Mutating a minibinder against a Rhizobium DsbA family protein

The target is a DsbA family protein from Rhizobium: MAQLRVPITSLDHIMGDRTAIVTIVEYGDYECPHCAAAQPILAQILAHFGSQVCLVYRHFPLVEVHPHAAAAAEAAEFAGAQGLFWQMHQAIFAHQQQLNVPLLISLAANLKLSPIDLRDALASDRFEAKVQGDFIGGVRSGVNGTPTFFVNGMRHDSPYGVATLSSAIDQAILGAAARSDDRQGER

The starting binder is: DEKKRVIRKLAKKIKLILKEIDKLDDGQDDRKEILWYILESMLINFWKRYKDFDFYKYLKDIIKKYRKR

Predicted structure:
């Protein structure tokens, strides 16, 4: 239950290098205030650790309390199909207080993406399967709220903050170095 | 409208979780219990937001019958 059960694949959205020593997987909801508050924390973490850390974002929309969370996740996937996932991701959180479908369409236009194509994608549930796949993968991994972080597959159960996430990352780096030394003859 | 869209999305989430419960065998009762709590939490949160006790009770009764299978 405390371990990530869905491995990272080519369908995941990664900020940084896929081969980084430490991977943080975030299960998040674009309408969740705690997920928005995590954004500057994650920015500090990524800046501090540089190439040692990458971030994966997966959708966990709490549709029963956040009426626009699923549409926001689908809009991020729409942008991602055109190489702009992280730009849309950041824009949605930056405008979280005004989140609705008209906002999502205007954010797409600001990114030079087609407003009509986004409207059509949302109406047809074009990206719903990806969002649902992330959601159920989170459920399998024991996600029960947002944000939930996994550091090299281990769920981060402490309050998330710069100090506590940095400590978990430092421990993960030490663990990876120890495993690399043990496996030097297995290449 | 918003409520209708939320009901549709909620129904799909419930279906996904029920399929996960069906994959677990009898030796995984604590995992099943966690998934049952997630379902009930989703229904309670929907009821609190939309004040639709009749729909909440309808879904709860369906889930209760499913759990007894």
């Amino acid at each position: 239950m405390a371990q990530l059960r869905v491995p990272i694949t080519s369908l995941d959205h990664i900020m940084g290098d896929r081969t980084a020593i430490v991977t943080i997987v975030e299960y998040g909801d674009y309408e969740c205030p705690h997920c928005a508050a995590a954004q500057p924390i994650l920015a500090q973490i990524l800046a501090h650790f540089g190439s040692q850390v990458c971030l994966v974002y997966r959708h966990f929309p709490l549709v029963e309390v956040h009426p626009h969370a699923a549409a926001a996740a689908e809009a991020a996937e729409f942008a991602g199909a055109q190489g702009l996932f992280w730009q849309m991701h950041q824009a949605i959180f930056a405008h979280q207080q005004q989140l609705n479908v008209p906002l999502l369409i205007s954010l797409a236009a600001n990114l030079k993406l087609s407003p009509i194509d986004l409207r059509d994608a949302l109406a047809s549930d074009r990206f719903e399967a990806k969002v649902q796949g992330d959601f159920i993968g989170g459920v399998r991994s024991g996600v029960n709220g947002t944000p939930t972080f996994f550091v090299n597959g281990m769920r981060h159960d402490s309050p998330y903050g710069v100090a506590t996430l940095s400590s978990a990352i430092d421990q993960a780096i030490l663990g990876a170095a120890a495993r690399s030394d043990d496996r030097q003859g297995e290449r | 409208d918003e409520k209708k869209r939320v009901i549709r999305k909620l129904a799909k989430k419930i279906k996904l979780i029920l399929k996960e419960i069906d994959k677990l065998d009898d030796g995984q009762d604590d995992r099943k219990e966690i998934l049952w709590y997630i379902l009930e939490s989703m229904l309670i949160n929907f009821w609190k937001r939309y004040k639709d006790f009749d729909f909440y009770k309808y879904l709860k009764d369906i889930i209760k019958k499913y759990r007894k299978r």

Nothing here is measured in a lab, and every structure and outcome is a computed prediction.

The first variant carries I38Q, in the binder's second helix, where isoleucine rests against the target's Asn144. This sequence is predicted to bind far more loosely than the starting design, which remains the template. No reliable pose emerges, so we can only infer that a polar amide suits this spot poorly.

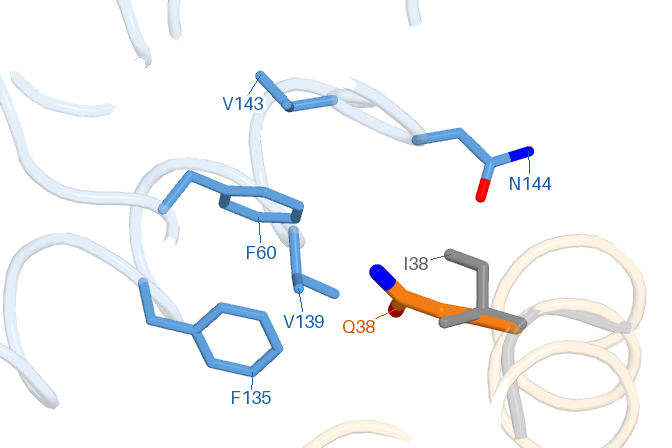
I38Q overlaid on the template's pose near the target's Val139 and Asn144, with the old side chain gray, the new one orange and target residues blue. Only one of the repeated predictions is pictured each time, with dashes for its possible hydrogen bonds; a bond that most other predictions lack is treated as absent in the text.

Next, L16F and E20D change the first helix. Leu16 touches the target's Gln132 and Ile136, while Glu20 touches Ile136 and forms a salt bridge with Arg140. Predicted affinity falls sharply, and both are dropped. The complex is too uncertain to read: the bulkier ring, the shorter acid or both could be responsible.

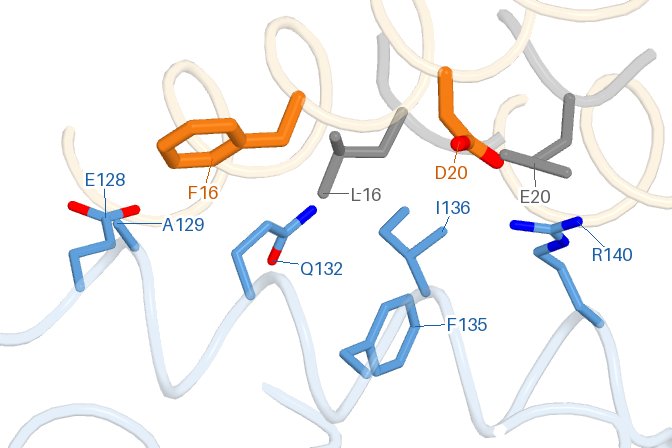
L16F and E20D near the target's Gln132, Ile136 and Arg140.

N45K replaces a second-helix asparagine that lies against the target's Val65. It appears highly detrimental to predicted binding and is discarded. There is no trustworthy pose, but a long, charged lysine may be hard to accommodate beside that nonpolar residue.

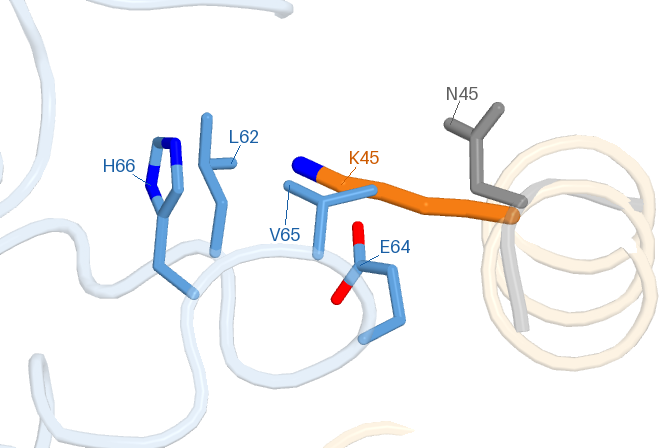
N45K overlaid on the template's pose near the target's Glu64 and Val65.

One turn along, R49P replaces an arginine touching the target's Val65 and Pro67. The variant is expected to bind much more weakly, so the template stays. The model finds no convincing placement. Proline lacks the backbone NH that a helix needs for hydrogen bonding, so it probably distorts the second helix.

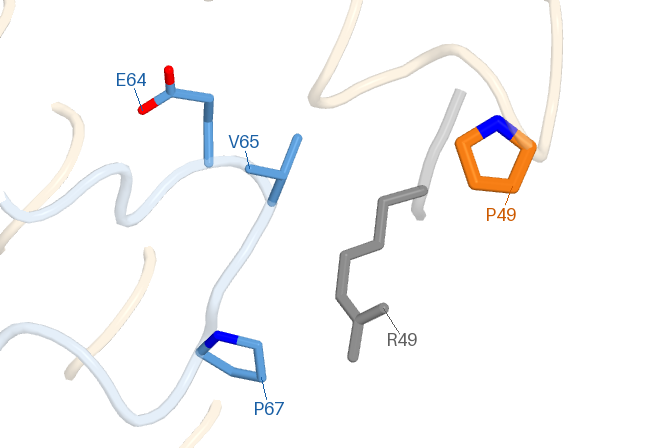
R49P overlaid on the template's pose near the target's Val65 and Pro67.

M42N alters a second-helix methionine that packs against the target's Glu64. Modelled affinity drops steeply, and the mutation is left behind. Asn42 still touches Glu64, and the binder even adds contacts from Asn45 to Glu64 and from Glu2 to His68. These don't explain the loss, though methionine's longer, nonpolar chain may fill the space better.

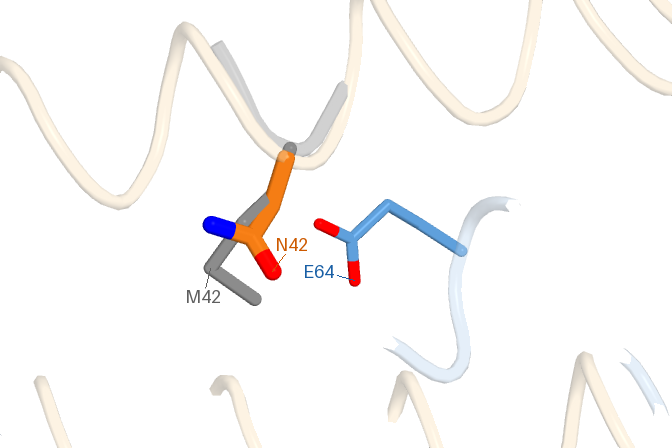
M42N beside the target's Glu64.

I38Y returns to the isoleucine beside the target's Asn144. It looks very damaging to predicted binding and is not kept. Again no dependable pose forms. Glutamine and tyrosine both have polar tips and reach farther than isoleucine, a combination this site may not tolerate.

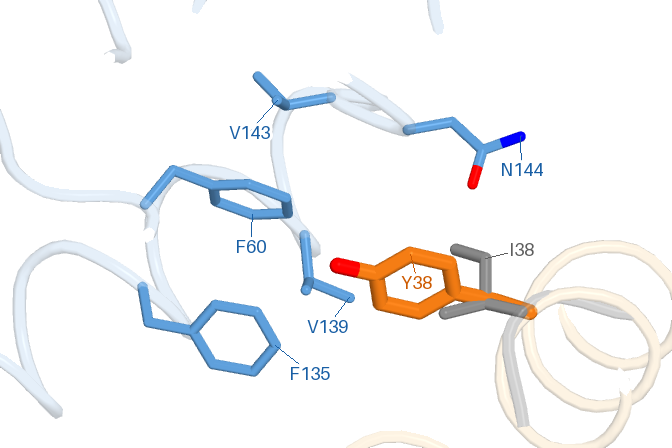
I38Y overlaid on the template's pose near the target's Phe135, Val139 and Asn144.

V6I and E20Y arrive together in the first helix. Val6 touches the target's Pro67, and Glu20 contacts Ile136 and pairs with Arg140. This sequence is predicted to bind more tightly and becomes the template. Ile6 stays on Pro67, while Tyr20 packs against Arg140, giving up the salt bridge and the Ile136 contact.

Elsewhere, the binder's Glu2 leaves Pro67 and hydrogen bonds to His68, its Arg5 pairs with the target's Glu74, and its Tyr50 bonds to the Val63 backbone. Its Lys23 also no longer sits near the like-charged Arg140. Extra nonpolar bulk on proline and an aromatic ring against arginine are both plausible benefits, but neither mutation can be credited alone.

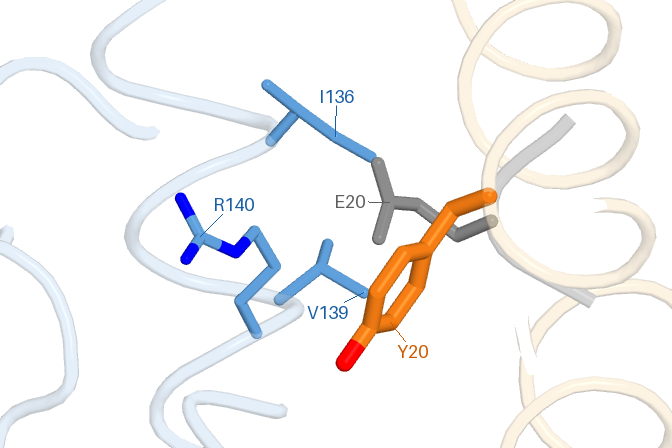
E20Y near the target's Ile136, Val139 and Arg140.

E2L, at the start of the first helix, replaces the glutamate now hydrogen bonded to the target's His68. Computed affinity improves, and the mutation joins the template. Leu2 packs against His68 instead. Covering the ring with a nonpolar side chain may be worth more than a hydrogen bond that has to compete with water.

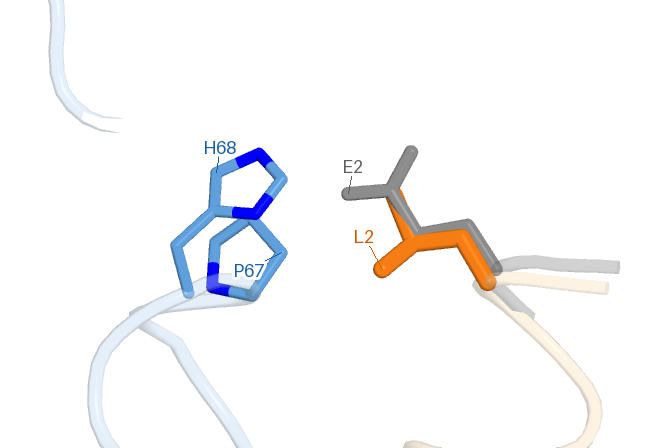
E2L near the target's Pro67 and His68.

K13Q sits midway along the first helix. The lysine touches the target's Val63 and Phe135, hydrogen bonds to the Pro61 backbone and forms a salt bridge with Glu64. The change appears beneficial to predicted binding and is carried forward.

Gln13 loses the salt bridge, keeps the other contacts and adds packing and a hydrogen bond with Gln132. The binder's Lys9 also gains a backbone hydrogen bond with Gln132, while Arg8 and Lys12 lose their salt bridges to Glu128. A neutral amide can both donate and accept hydrogen bonds, and is probably easier than a charge to tuck between nonpolar residues.

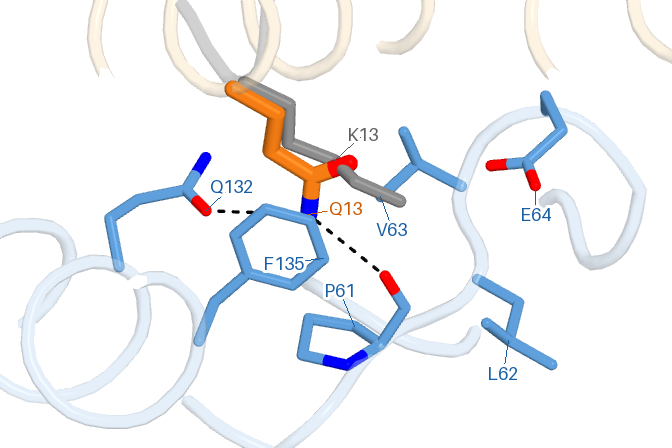
K13Q among the target's Pro61, Val63, Glu64, Gln132 and Phe135.

L16M swaps the first-helix leucine lying on the target's Gln132 and Ile136. The variant is expected to bind about as tightly as the template, which stays. Met16 touches the same two residues, with some reshuffling elsewhere, so a flexible side chain of similar size seems to do the same job.

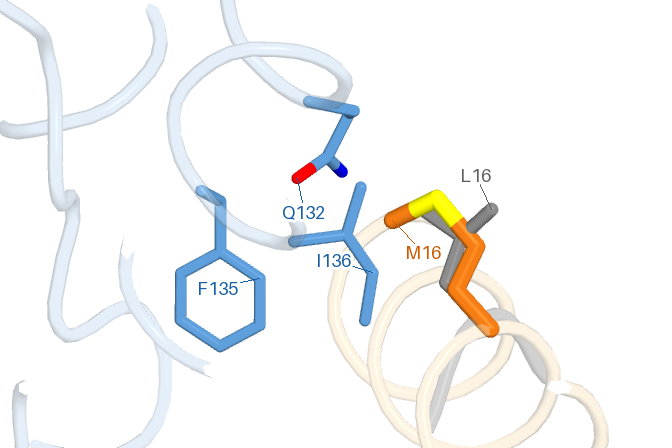
L16M near the target's Gln132, Phe135 and Ile136.

I38M and R49L both change the second helix. Ile38 touches the target's Asn144, while Arg49 touches Val65 and Pro67 and now hydrogen bonds to the Val65 backbone. Predicted affinity holds steady, and neither is adopted. Met38 reaches Val139 as well as Asn144, and Leu49 keeps only the packing on Val65. Both may be tolerated, or a gain may offset a loss.

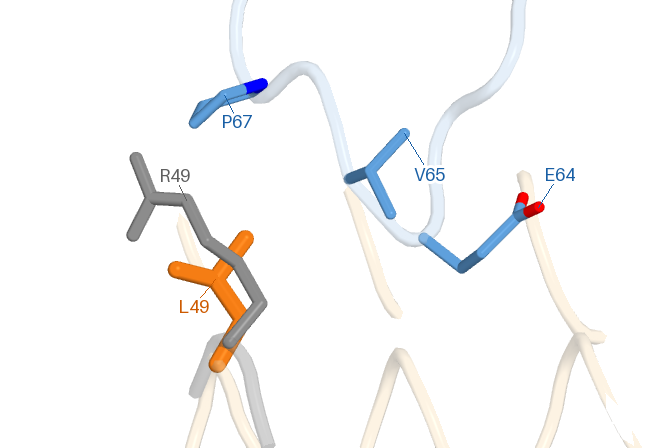
R49L near the target's Val65 and Pro67.

R8Q replaces a first-helix arginine that forms a salt bridge with the target's Asp125. It appears inconsequential for predicted binding, so arginine stays. Gln8 has no lasting target contact, and the binder's Arg5 loses its pairing with Glu74. These bridges may add little, perhaps because the binder's Lys9 pairs with both acids in the template.

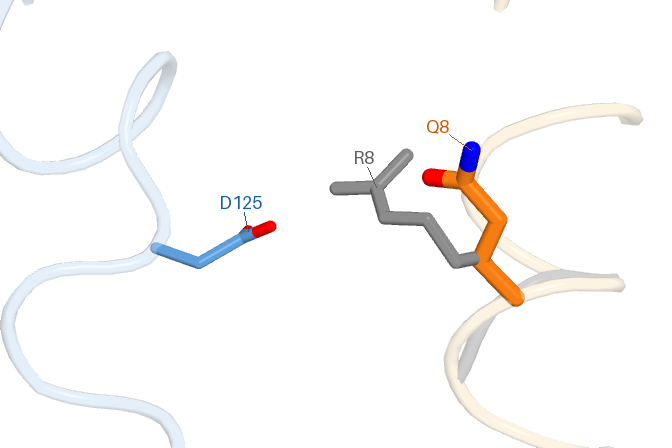
R8Q near the target's Asp125.

R31L changes a second-helix arginine that hydrogen bonds to the backbone of the target's Arg140 but sits near the target's like-charged Arg5. The sequence is modelled to bind with essentially unchanged strength and is not retained. Leu31 makes no steady contact. Relief from repulsion may balance the lost bond, or neither may matter much.

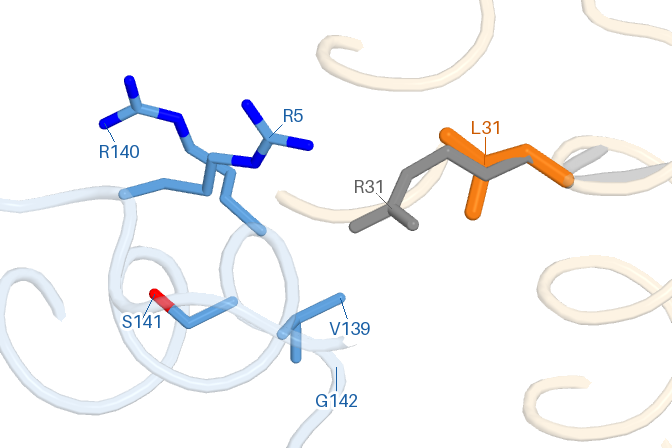
R31L near the target's Arg5 and Arg140.

I34K and R49K come next, both in the second helix. Ile34 has no consistent target contact, while Arg49 touches the target's Val65 and Pro67 and bonds to the Val65 backbone. Computed affinity is about level, and the template stands. Lys34 also stays clear of the target. Lys49 keeps the packing without the hydrogen bond, and the binder's Tyr50 loses its bond to Val63, suggesting that neither bond is essential.

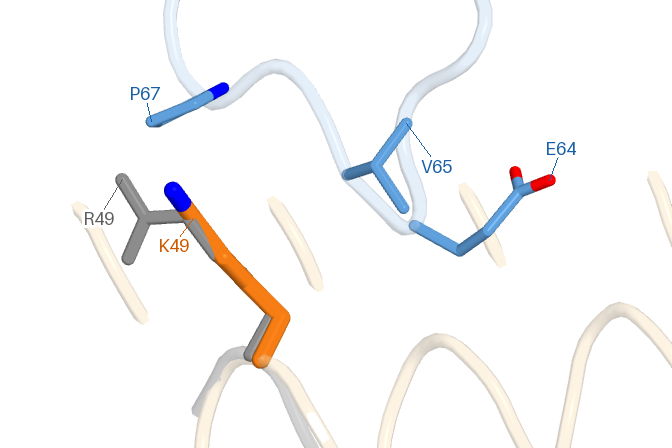
R49K near the target's Val65 and Pro67.

R31K revisits the arginine near the target's Arg5 and the Arg140 backbone. It looks neutral for predicted binding and is set aside. Lys31 loses the hydrogen bond while remaining near the like charge. Since leucine fares similarly, this position probably contributes little either way.

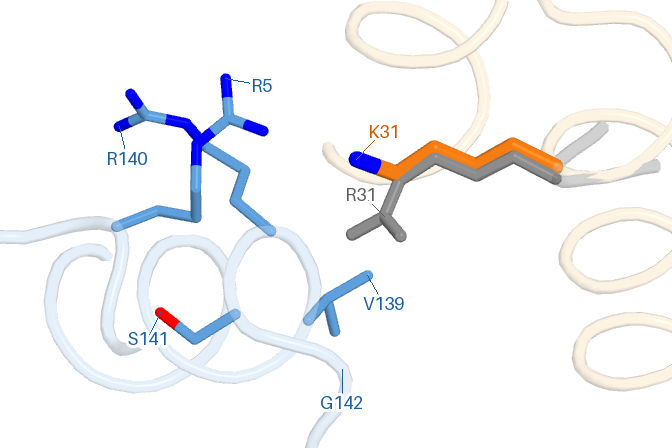
R31K near the target's Arg5 and Arg140.

L10Y replaces a first-helix leucine resting on the target's Val63. The variant is predicted to bind more loosely, so leucine stays. Tyr10 touches both Val63 and Glu64, and the binder's Phe46 also meets Glu64. However, Lys9 loses contact with the target's Val63, Met42 with Glu64 and Tyr50 with Pro67. The larger ring may push its neighbors off this target loop.

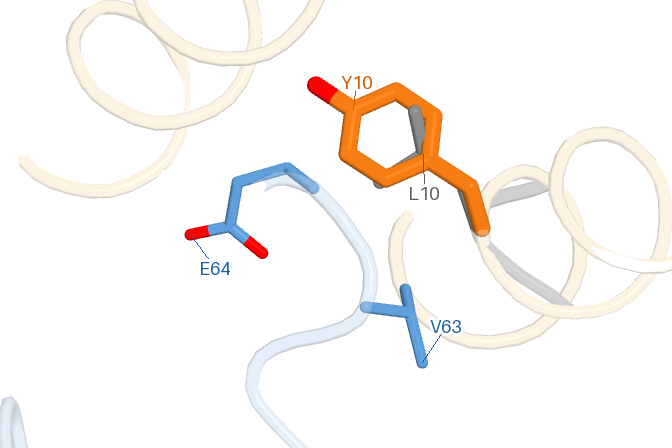
L10Y near the target's Val63 and Glu64.

K12Q and I38A change one residue in each helix. Lys12 touches the target's Gln132, and Ile38 touches Asn144. Expected affinity is roughly retained, and neither is carried forward. Gln12 packs on Glu128 and hydrogen bonds to Gln132, while Ala38 has no steady contact. Unless Gln12 compensates, the Asn144 contact seems dispensable, hinting that glutamine and tyrosine at position 38 suffer from what they introduce.

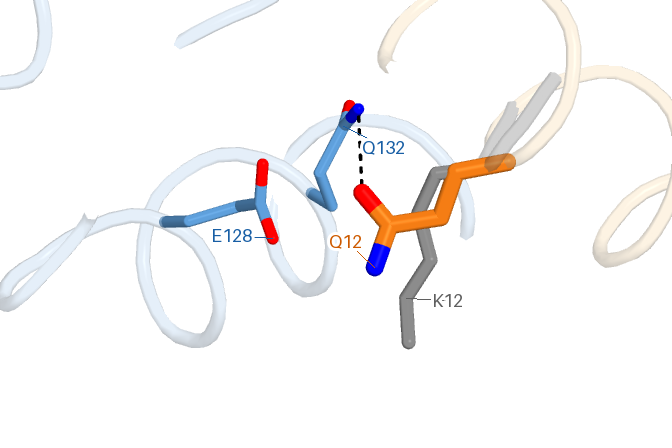
K12Q near the target's Glu128 and Gln132.

R49K on its own replaces the arginine that contacts the target's Val65, its backbone and Pro67. It appears to make little difference to predicted binding, and the template is unchanged. Lys49 touches only Val65, and the binder's Tyr50 loses Pro67. Arginine, lysine and leucine all favor helices and offer nonpolar surface to Val65, which may be enough here.

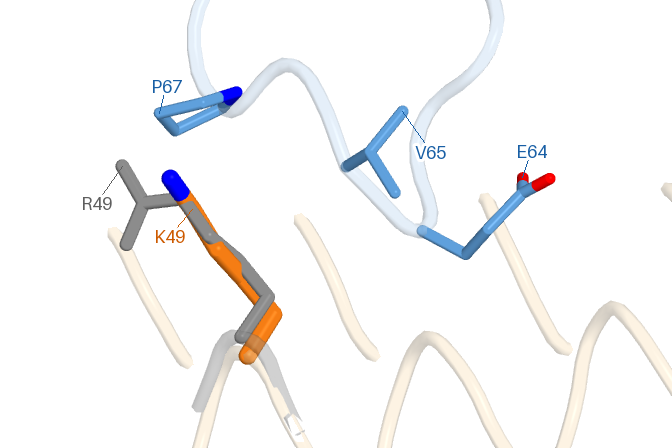
R49K beside the target's Glu64, Val65 and Pro67.

The best design combines E2L, V6I, K13Q and E20Y. It has a confidently modelled interface and is predicted to bind far better than the start: DLKKRIIRKLAKQIKLILKYIDKLDDGQDDRKEILWYILESMLINFWKRYKDFDFYKYLKDIIKKYRKR

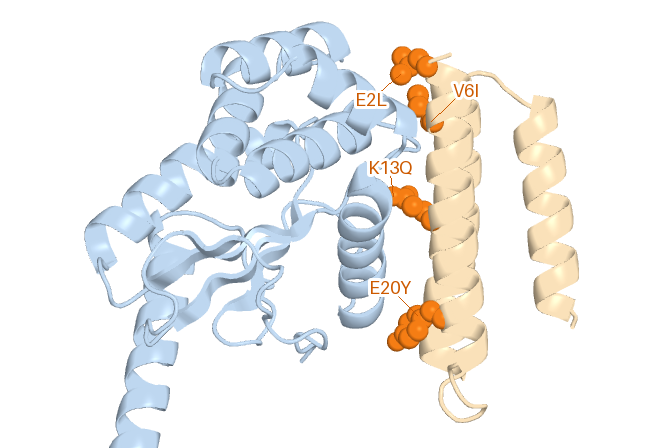
The final complex, with the target pale blue, the binder pale orange and the side chains that differ from the start as orange spheres.

The predictions favor a binder that fits closely along the target's Pro61 to His68 stretch and the helix bearing Gln132, Phe135, Ile136 and Arg140. The clearest preferences are leucine at binder position 2, against His68, and a neutral glutamine at 13, bonding to Pro61 and Gln132. Isoleucine at 6 and tyrosine at 20 are favored as a pair, packing on Pro67 and Arg140. Position 16 accepts leucine or methionine. The binder's Leu10, Met42 and Asn45 are worth preserving against the target's Val63, Glu64 and Val65. Lys9 pairs with the target's Glu74, Asp125 and Glu128, though its importance is untested.

Binder positions 8, 31 and 49 allow some latitude, as do 12 and 34 in the combinations tried, while 38 seems to suit a small or medium nonpolar side chain. The predictions argue against glutamine or tyrosine at 38, tyrosine at 10, asparagine at 42, lysine at 45, proline at 49, and phenylalanine at 16 combined with aspartate at 20. Overall, they favor well-fitted packing and neutral hydrogen bonds over preserving every salt bridge.